Q: What goes into a binder for this bacterial cupin domain-containing protein, starting from these two sequences?

Target: MLGRVRSRGERHLPRRKRAGAGCGATSERSEIALDRLPFVKASDVVGEERIPKRVSKLLLSPKNMGTKGASMGLNVTAVGSMIPDHVHEDSEELMFIISGRARLVIEGMGEWEVGPDTAIYSPLGKKHRLENIGDEPLKLVWCYTPPLPAHY

Starting 70-residue minibinder: NLLRSKGPAGKALRAALRKLFPKIWRAILREMAKAKADGSPAGKKRYRELLRIFRELNRFAAEYLADPDN

Predicted structure:
Amino acid sequence: MLGRVRSRGERHLPRRKRAGAGCGATSERSEIALDRLPFVKASDVVGEERIPKRVSKLLLSPKNMGTKGASMGLNVTAVGSMIPDHVHEDSEELMFIISGRARLVIEGMGEWEVGPDTAIYSPLGKKHRLENIGDEPLKLVWCYTPPLPAHY
Amino acid sequence: NLLRSKGPAGKALRAALRKLFPKIWRAILREMAKAKADGSPAGKKRYRELLRIFRELNRFAAEYLADPDN
Repeated sequence: MLGRVRSRGERHLPRRKRAGAGCGATSERSEIALDRLPFVKASDVVGEERIPKRVSKLLLSPKNMGTKGASMGLNVTAVGSMIPDHVHEDSEELMFIISGRARLVIEGMGEWEVGPDTAIYSPLGKKHRLENIGDEPLKLVWCYTPPLPAHY
Repeated sequence: NLLRSKGPAGKALRAALRKLFPKIWRAILREMAKAKADGSPAGKKRYRELLRIFRELNRFAAEYLADPDN
């Protein structure tokens, strides 16, 4: 009779009965948590529709990938819409424009028209916005360091 | 200005508008897409008119109803 090594741990150990485990859901998936691919295709992520009209997708974060110091996502801002004024006191924001044309406004620094292949730095504590001034969707990557609280 | 009020009436008004805004923008975006695909002089004129309205709605939303962040 052939001995068989099971790749899955159907073990007799009572791991599911941890005393004091108040979270209910196990955050330690067996080998499955380590099986997640080190990349995310944006088309596989359900985006959040936001006001003003834009779609935001959180792609890489502590929550979904275990990143330690950064989060990354995609924003697509409709023609005629914008990413409105916002500020972060504790996270730097980096952006990279993939396509479209925008007016970047940073409080106390100025206003500029920016287009594809442009990296943008939004300093801590500076209110900023991006208005889609083109005739096509404004598509950009955004990053926060450290991740925003909601990204955990 | 009720839209800026922190009181219950202001909060209720903003909440109602936040529920309605996605429906309104989807309708306008559908009409903009139709007008753009039409391509005739009338279609181009309608597209510009719809885009002007859409821009104003998004400026309003940015001022009073905005979701934070990207």

A: The site spans several target strands and loops. The binder's first helix lies against target residues E49 to K53, and its second against P52 and the V79 to M82 loop. Its tail, residues 66 to 70, reaches target R54, H88, E93, W142 and Y144. All structures and binding outcomes here are computed rather than measured.

Q: What does L29→M/F54→L/A61→R do?

A: The calculation strongly disfavors it. Binder L29, in the first helix, rested on target K53, while F54 and A61, in the second, met the V79 loop and P52 respectively. The variant has no reliable pose, so its contacts cannot single out a cause.

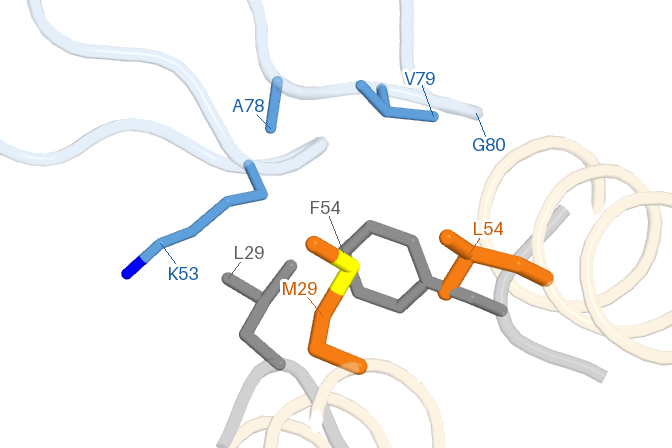
F54→L and L29→M near target K53, V79 and G80, with old side chains gray, new ones orange and target residues blue. The close-ups each come from a single predicted structure, whose polar contacts are dashed; only those that persist from model to model count as bonds in the text.

Q: And F21→Y, in the first helix?

A: This is a better predicted binder and becomes the current lead. Either ring sits against target I51, and tyrosine adds a hydroxyl. Elsewhere, binder K36 gains a hydrogen bond to the target's D135 backbone, while N58 loses those to target K53 and S81. These shifts don't clearly explain the gain.

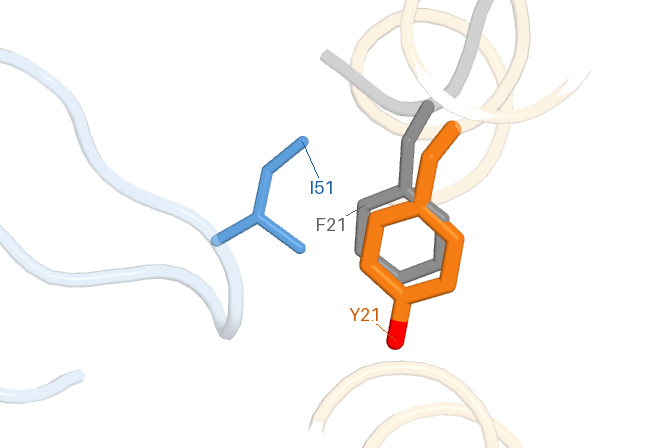
F21→Y beside target I51.

Q: How does R59→E/D67→S/D69→T fare?

A: It is predicted to be harmless, and the lead stays. Binder position 59 only grazes target M82 either way. In the tail, S67 gives up aspartate's hydrogen bonds to target I51 and R54, and T69 loses the one to H88. Binder N70 finds new bonds to target R50 and R54 while dropping others, so the tail seems able to rearrange.

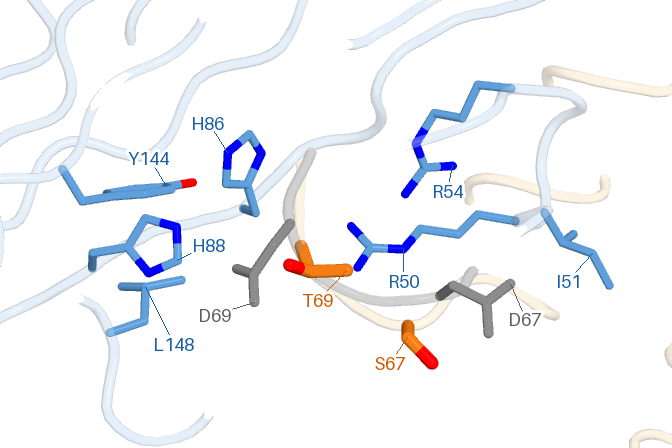
D69→T and D67→S near target R50, I51, R54 and H88.

Q: What about F54→I?

A: The calculation is indifferent, so it is not kept. The smaller side chain still meets target G80 but leaves V79, and binder Y21 now reaches target K53. An aromatic ring appears unnecessary at 54.

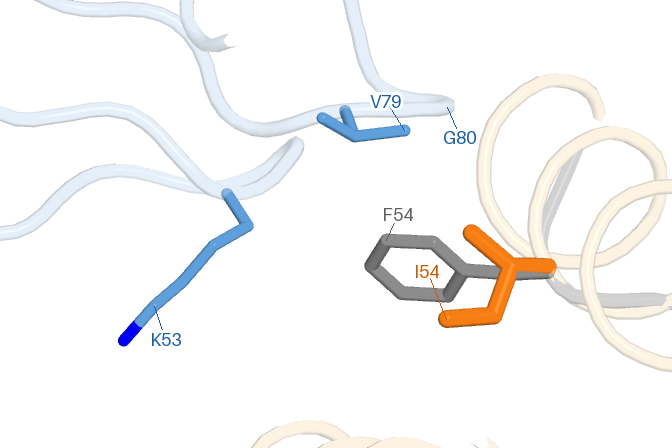
F54→I near target K53, V79 and G80.

Q: And F54→I/R55→S/N58→S together?

A: Predicted binding is about level with the lead, which stands. All three shrink second-helix side chains, loosening contact with the target's V79 loop. Binder S58 no longer rests on target P52 and S81, but retains the hydrogen bond to the G80 backbone, which may be the useful part.

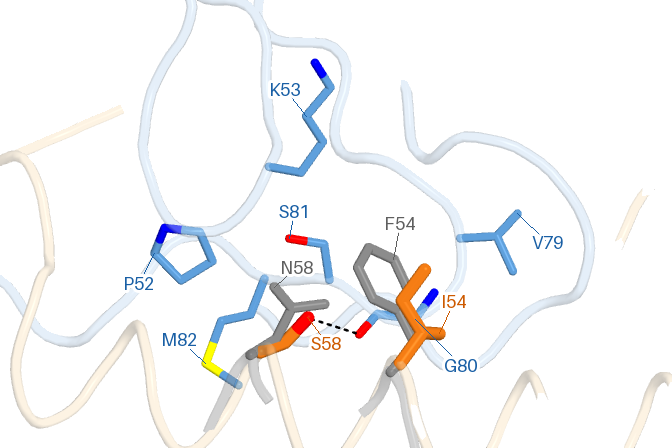
N58→S and F54→I near target P52, G80 and S81.

Q: What happens with N58→F/R59→K/D69→E?

A: It is a far poorer predicted binder, with no dependable pose. Binder N58 had bonded to the target's G80 backbone, and D69 to H88. Phenylalanine is bulky and its side chain cannot hydrogen-bond, making it a plausible cause, but this step doesn't separate the changes.

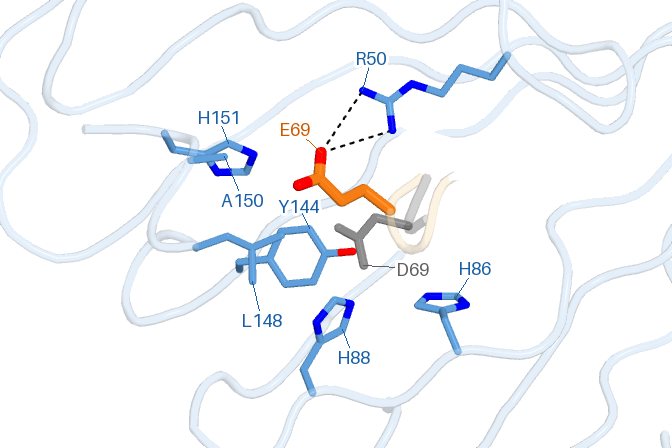
D69→E near target R50, H86, H88 and L148.

Q: What about R4→K?

A: It makes no real predicted difference and is left behind. This loop position near the binder's start keeps its positive charge, and neither residue has lasting contact with the target.

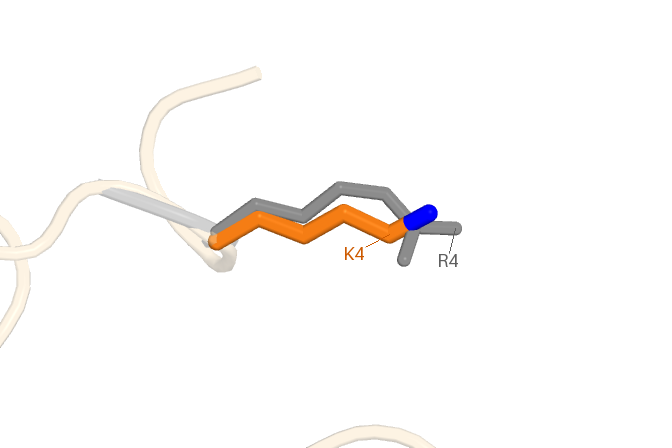
R4→K, with no target residue close enough to show.

Q: And N70→L, at the tail's tip?

A: The change is predicted to be harmless, though it isn't adopted. Asparagine hydrogen-bonded to target E93 and Y144. Leucine instead nestles against them, I83 and W142, keeping backbone bonds to target R50 and S56. Nonpolar contact may compensate for the lost polar bonds.

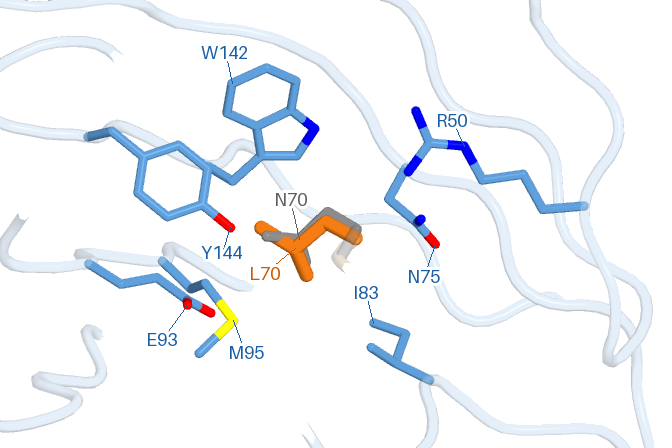
N70→L among target I83, E93, W142 and Y144.

Q: What comes of R55→Y/D67→E/N70→Q?

A: This set is disfavored by the calculation. Binder Y55 trades contact with target G80 for a hydrogen bond to E131, and Q70 keeps the bond to E93 but not Y144. Binder E67 loses the bond to target R54, while its neighbors P68 and D69 lose theirs to target R50 and H88.

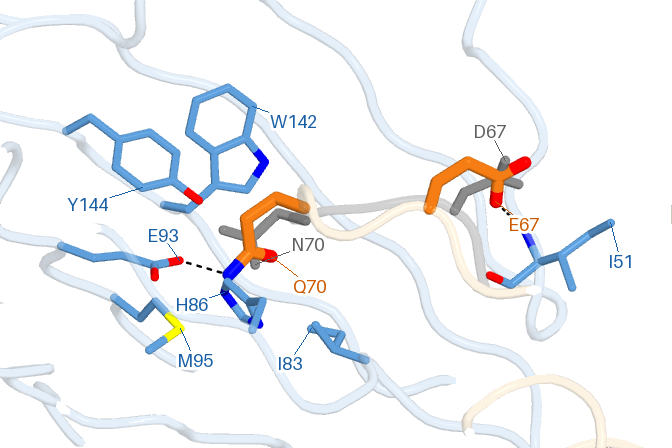
N70→Q and D67→E near target I51, E93, W142 and Y144.

Q: And D67→E alone?

A: It is predicted to be harmful. Binder residue 67 still bonds to target I51, but the same links to R54, R50 and H88 disappear. The charge is unchanged, so glutamate's extra length probably shifts the tail. This change could account for the previous step's result.

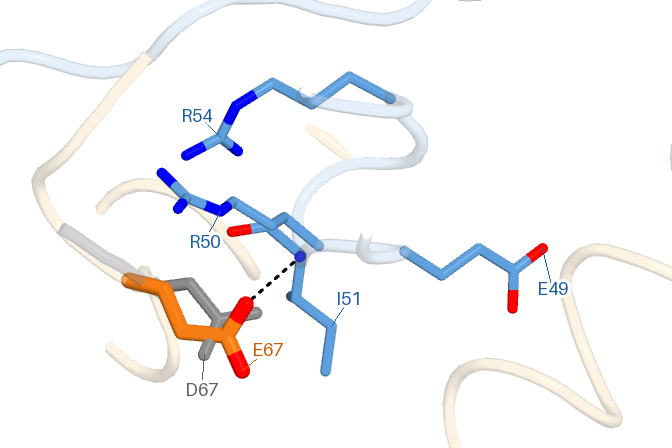
D67→E beside target R50, I51 and R54.

Q: How about R26→K/A62→V/A66→L?

A: The calculation disfavors it heavily. First-helix position 26 loses a marginal contact with target E49. Where the second helix runs into the tail, binder V62 adds contact with target P52 and P84, and L66 with I51, yet D67 comes away from target R50 and I51. The added bulk may displace the tail, though no single change is isolated.

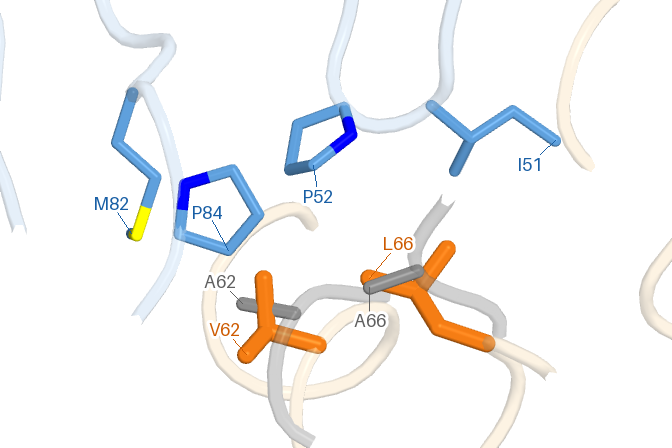
A62→V and A66→L near target I51, P52, M82 and P84.

Q: What does K36→Y/F54→N/D67→Y give?

A: A roughly equal predicted binder, so the lead is unchanged. Binder Y36 lets go of target D135, and Y67 makes no lasting contact. N54 hydrogen-bonds to the target's V79 backbone, and binder A61 and A62 settle against target P52, perhaps offsetting the losses. D67's contacts thus seem dispensable in some settings.

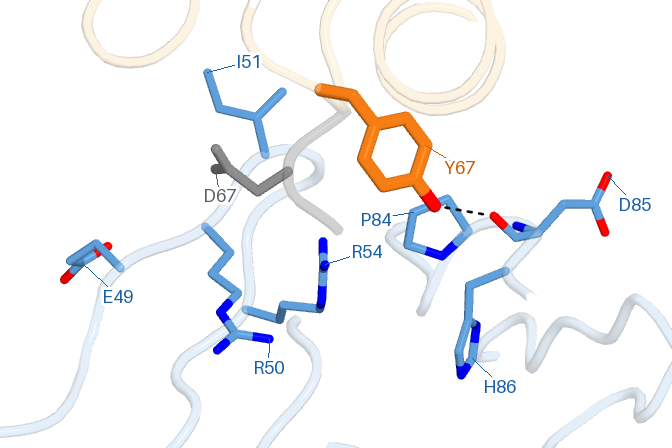
D67→Y near target R50, I51 and R54.

Q: And W25→H/K36→R/F54→I?

A: This is favored by the calculation, and all three changes carry into the current lead. In the first helix, binder H25 touches only target K53, where tryptophan also covered E49 to I51, and Y21 now reaches K53 too. Binder R36 keeps the bond to the target's D135 backbone and adds a salt bridge to E136. I54 only brushes the V79 loop. F54→I was neutral alone, suggesting the gain involves the other changes.

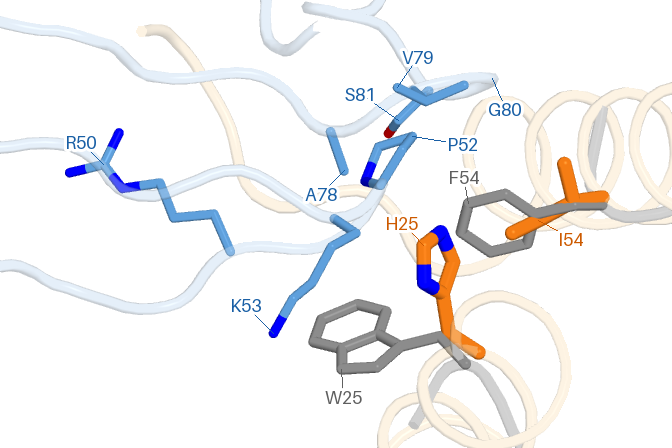
W25→H and F54→I near target K53, V79 and G80.

Q: What if position 36 reverts, with R36→K?

A: The prediction hardly moves, and R36 stays. Lysine loses the salt bridge to target E136 and only skims D135, so those bonds seem to contribute little. That points to H25, perhaps together with I54, as the source of the previous gain, although W25→H is not tested alone.

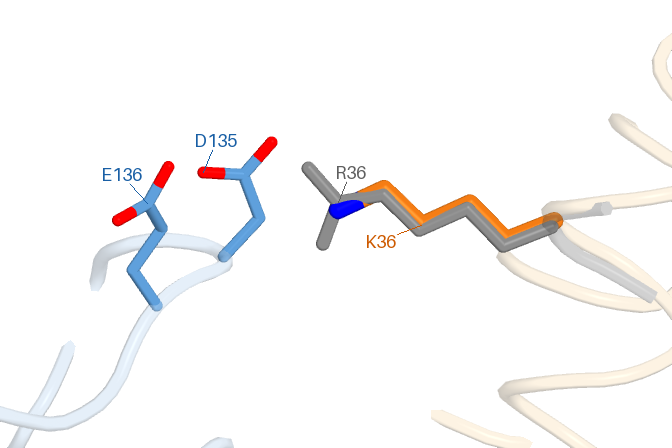
R36→K near target D135 and E136.

Q: What about R59→T?

A: It is neutral in the calculation and not retained. Either side chain merely grazes target M82, which probably explains why this second-helix position can lose length and charge.

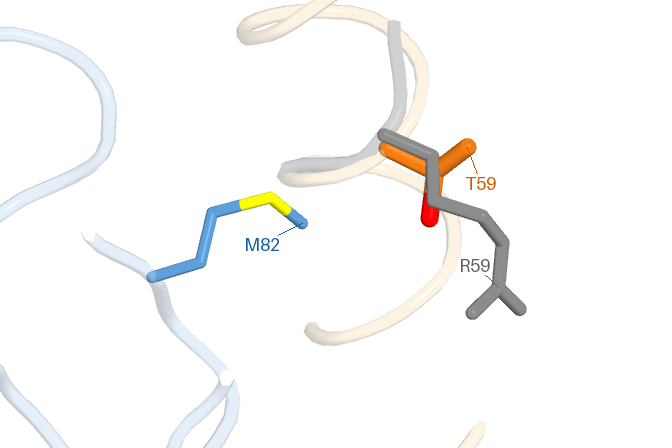
R59→T beside target M82.

Q: And R36→M/L51→F/I54→T?

A: Together they are predicted to be harmless, leaving the lead in place. Binder M36 leans on target D135 without arginine's polar bonds. In the second helix, F51 makes fuller contact with target V79 and G80 and reaches I133, while T54 rests on G80. Binder R55 also nears the like-charged target R103, which may offset the added packing.

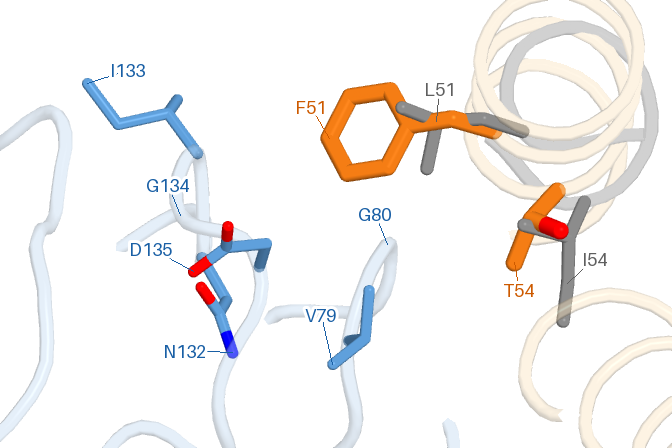
L51→F and I54→T near target V79, G80 and I133.

Q: How does A62→Y do?

A: It makes a poorer predicted binder. Alanine touched only target M82, whereas tyrosine also reaches P84 and R129 and hydrogen-bonds to D85. The extra contacts don't explain the decline. Since the set containing A62→V also suffered, bulk here may disturb how the helix sits.

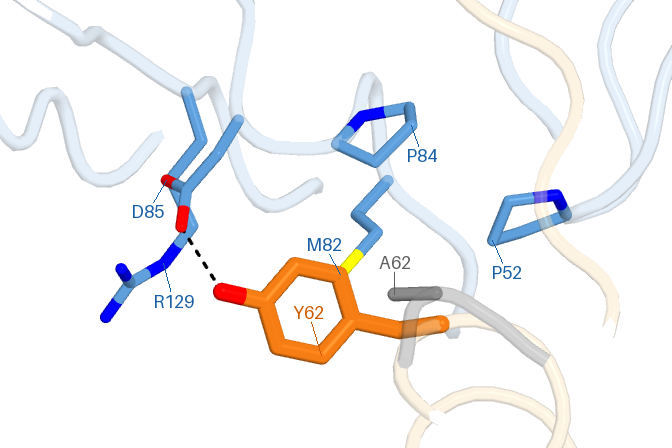
A62→Y among target M82, P84, D85 and R129.

Q: And A61→R?

A: It is predicted to be very harmful, and no credible pose remains. Binder A61 lay just off target I51 and P52. A long, positive side chain probably lacks room there, in a stretch that also carries target R50, K53 and R54. This change could also explain the first step's outcome.

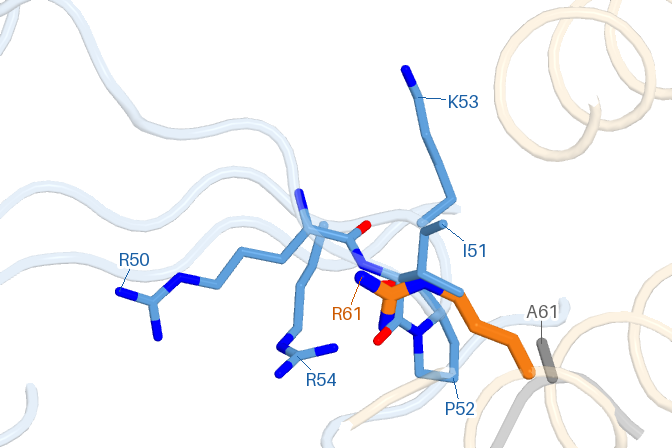
A61→R laid onto the earlier design's pose, beside target R50 to R54.

Q: Which design comes out best overall?

A: The one carrying F21→Y/W25→H/K36→R/F54→I, a better predicted binder than the start, with a confidently modelled interface.

Its sequence: NLLRSKGPAGKALRAALRKLYPKIHRAILREMAKARADGSPAGKKRYRELLRIIRELNRFAAEYLADPDN

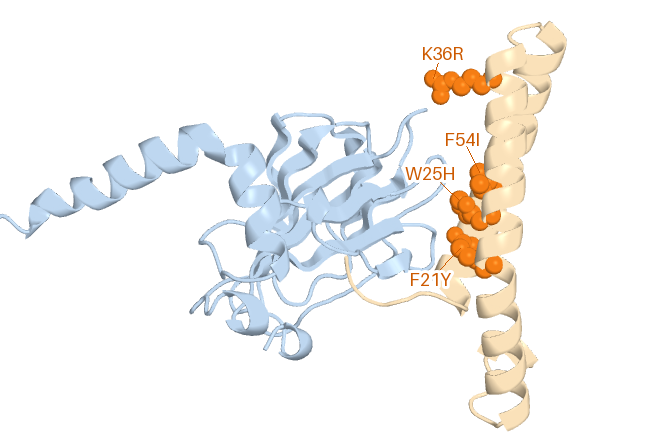
The whole final complex, target pale blue and binder pale orange, with side chains that differ from the start as orange spheres.

Q: What does this target want from a binder?

A: The predictions favor a first helix that covers target I51 to K53 with tyrosine at 21, whose ring lies along that stretch and which, in the final model, hydrogen-bonds to the K53 backbone. Histidine at 25 accompanies it in the best design. In the second helix, they favor a small polar residue at 58 to bond with the target's G80 backbone, and alanines at 61 and 62.

The binder's tail supplies much of the hydrogen bonding, through D67 to N70, with target R50, I51, R54, H88, E93 and Y144. Even so, it accepts some substitutions, including leucine at 70. Binder positions 36, 54 and 59 are permissive.

The predictions argue against arginine at 61, tyrosine at 62 and glutamate at 67 and, less certainly, bulk at 58 or 66. Extra contacts alone do not make a better predicted binder.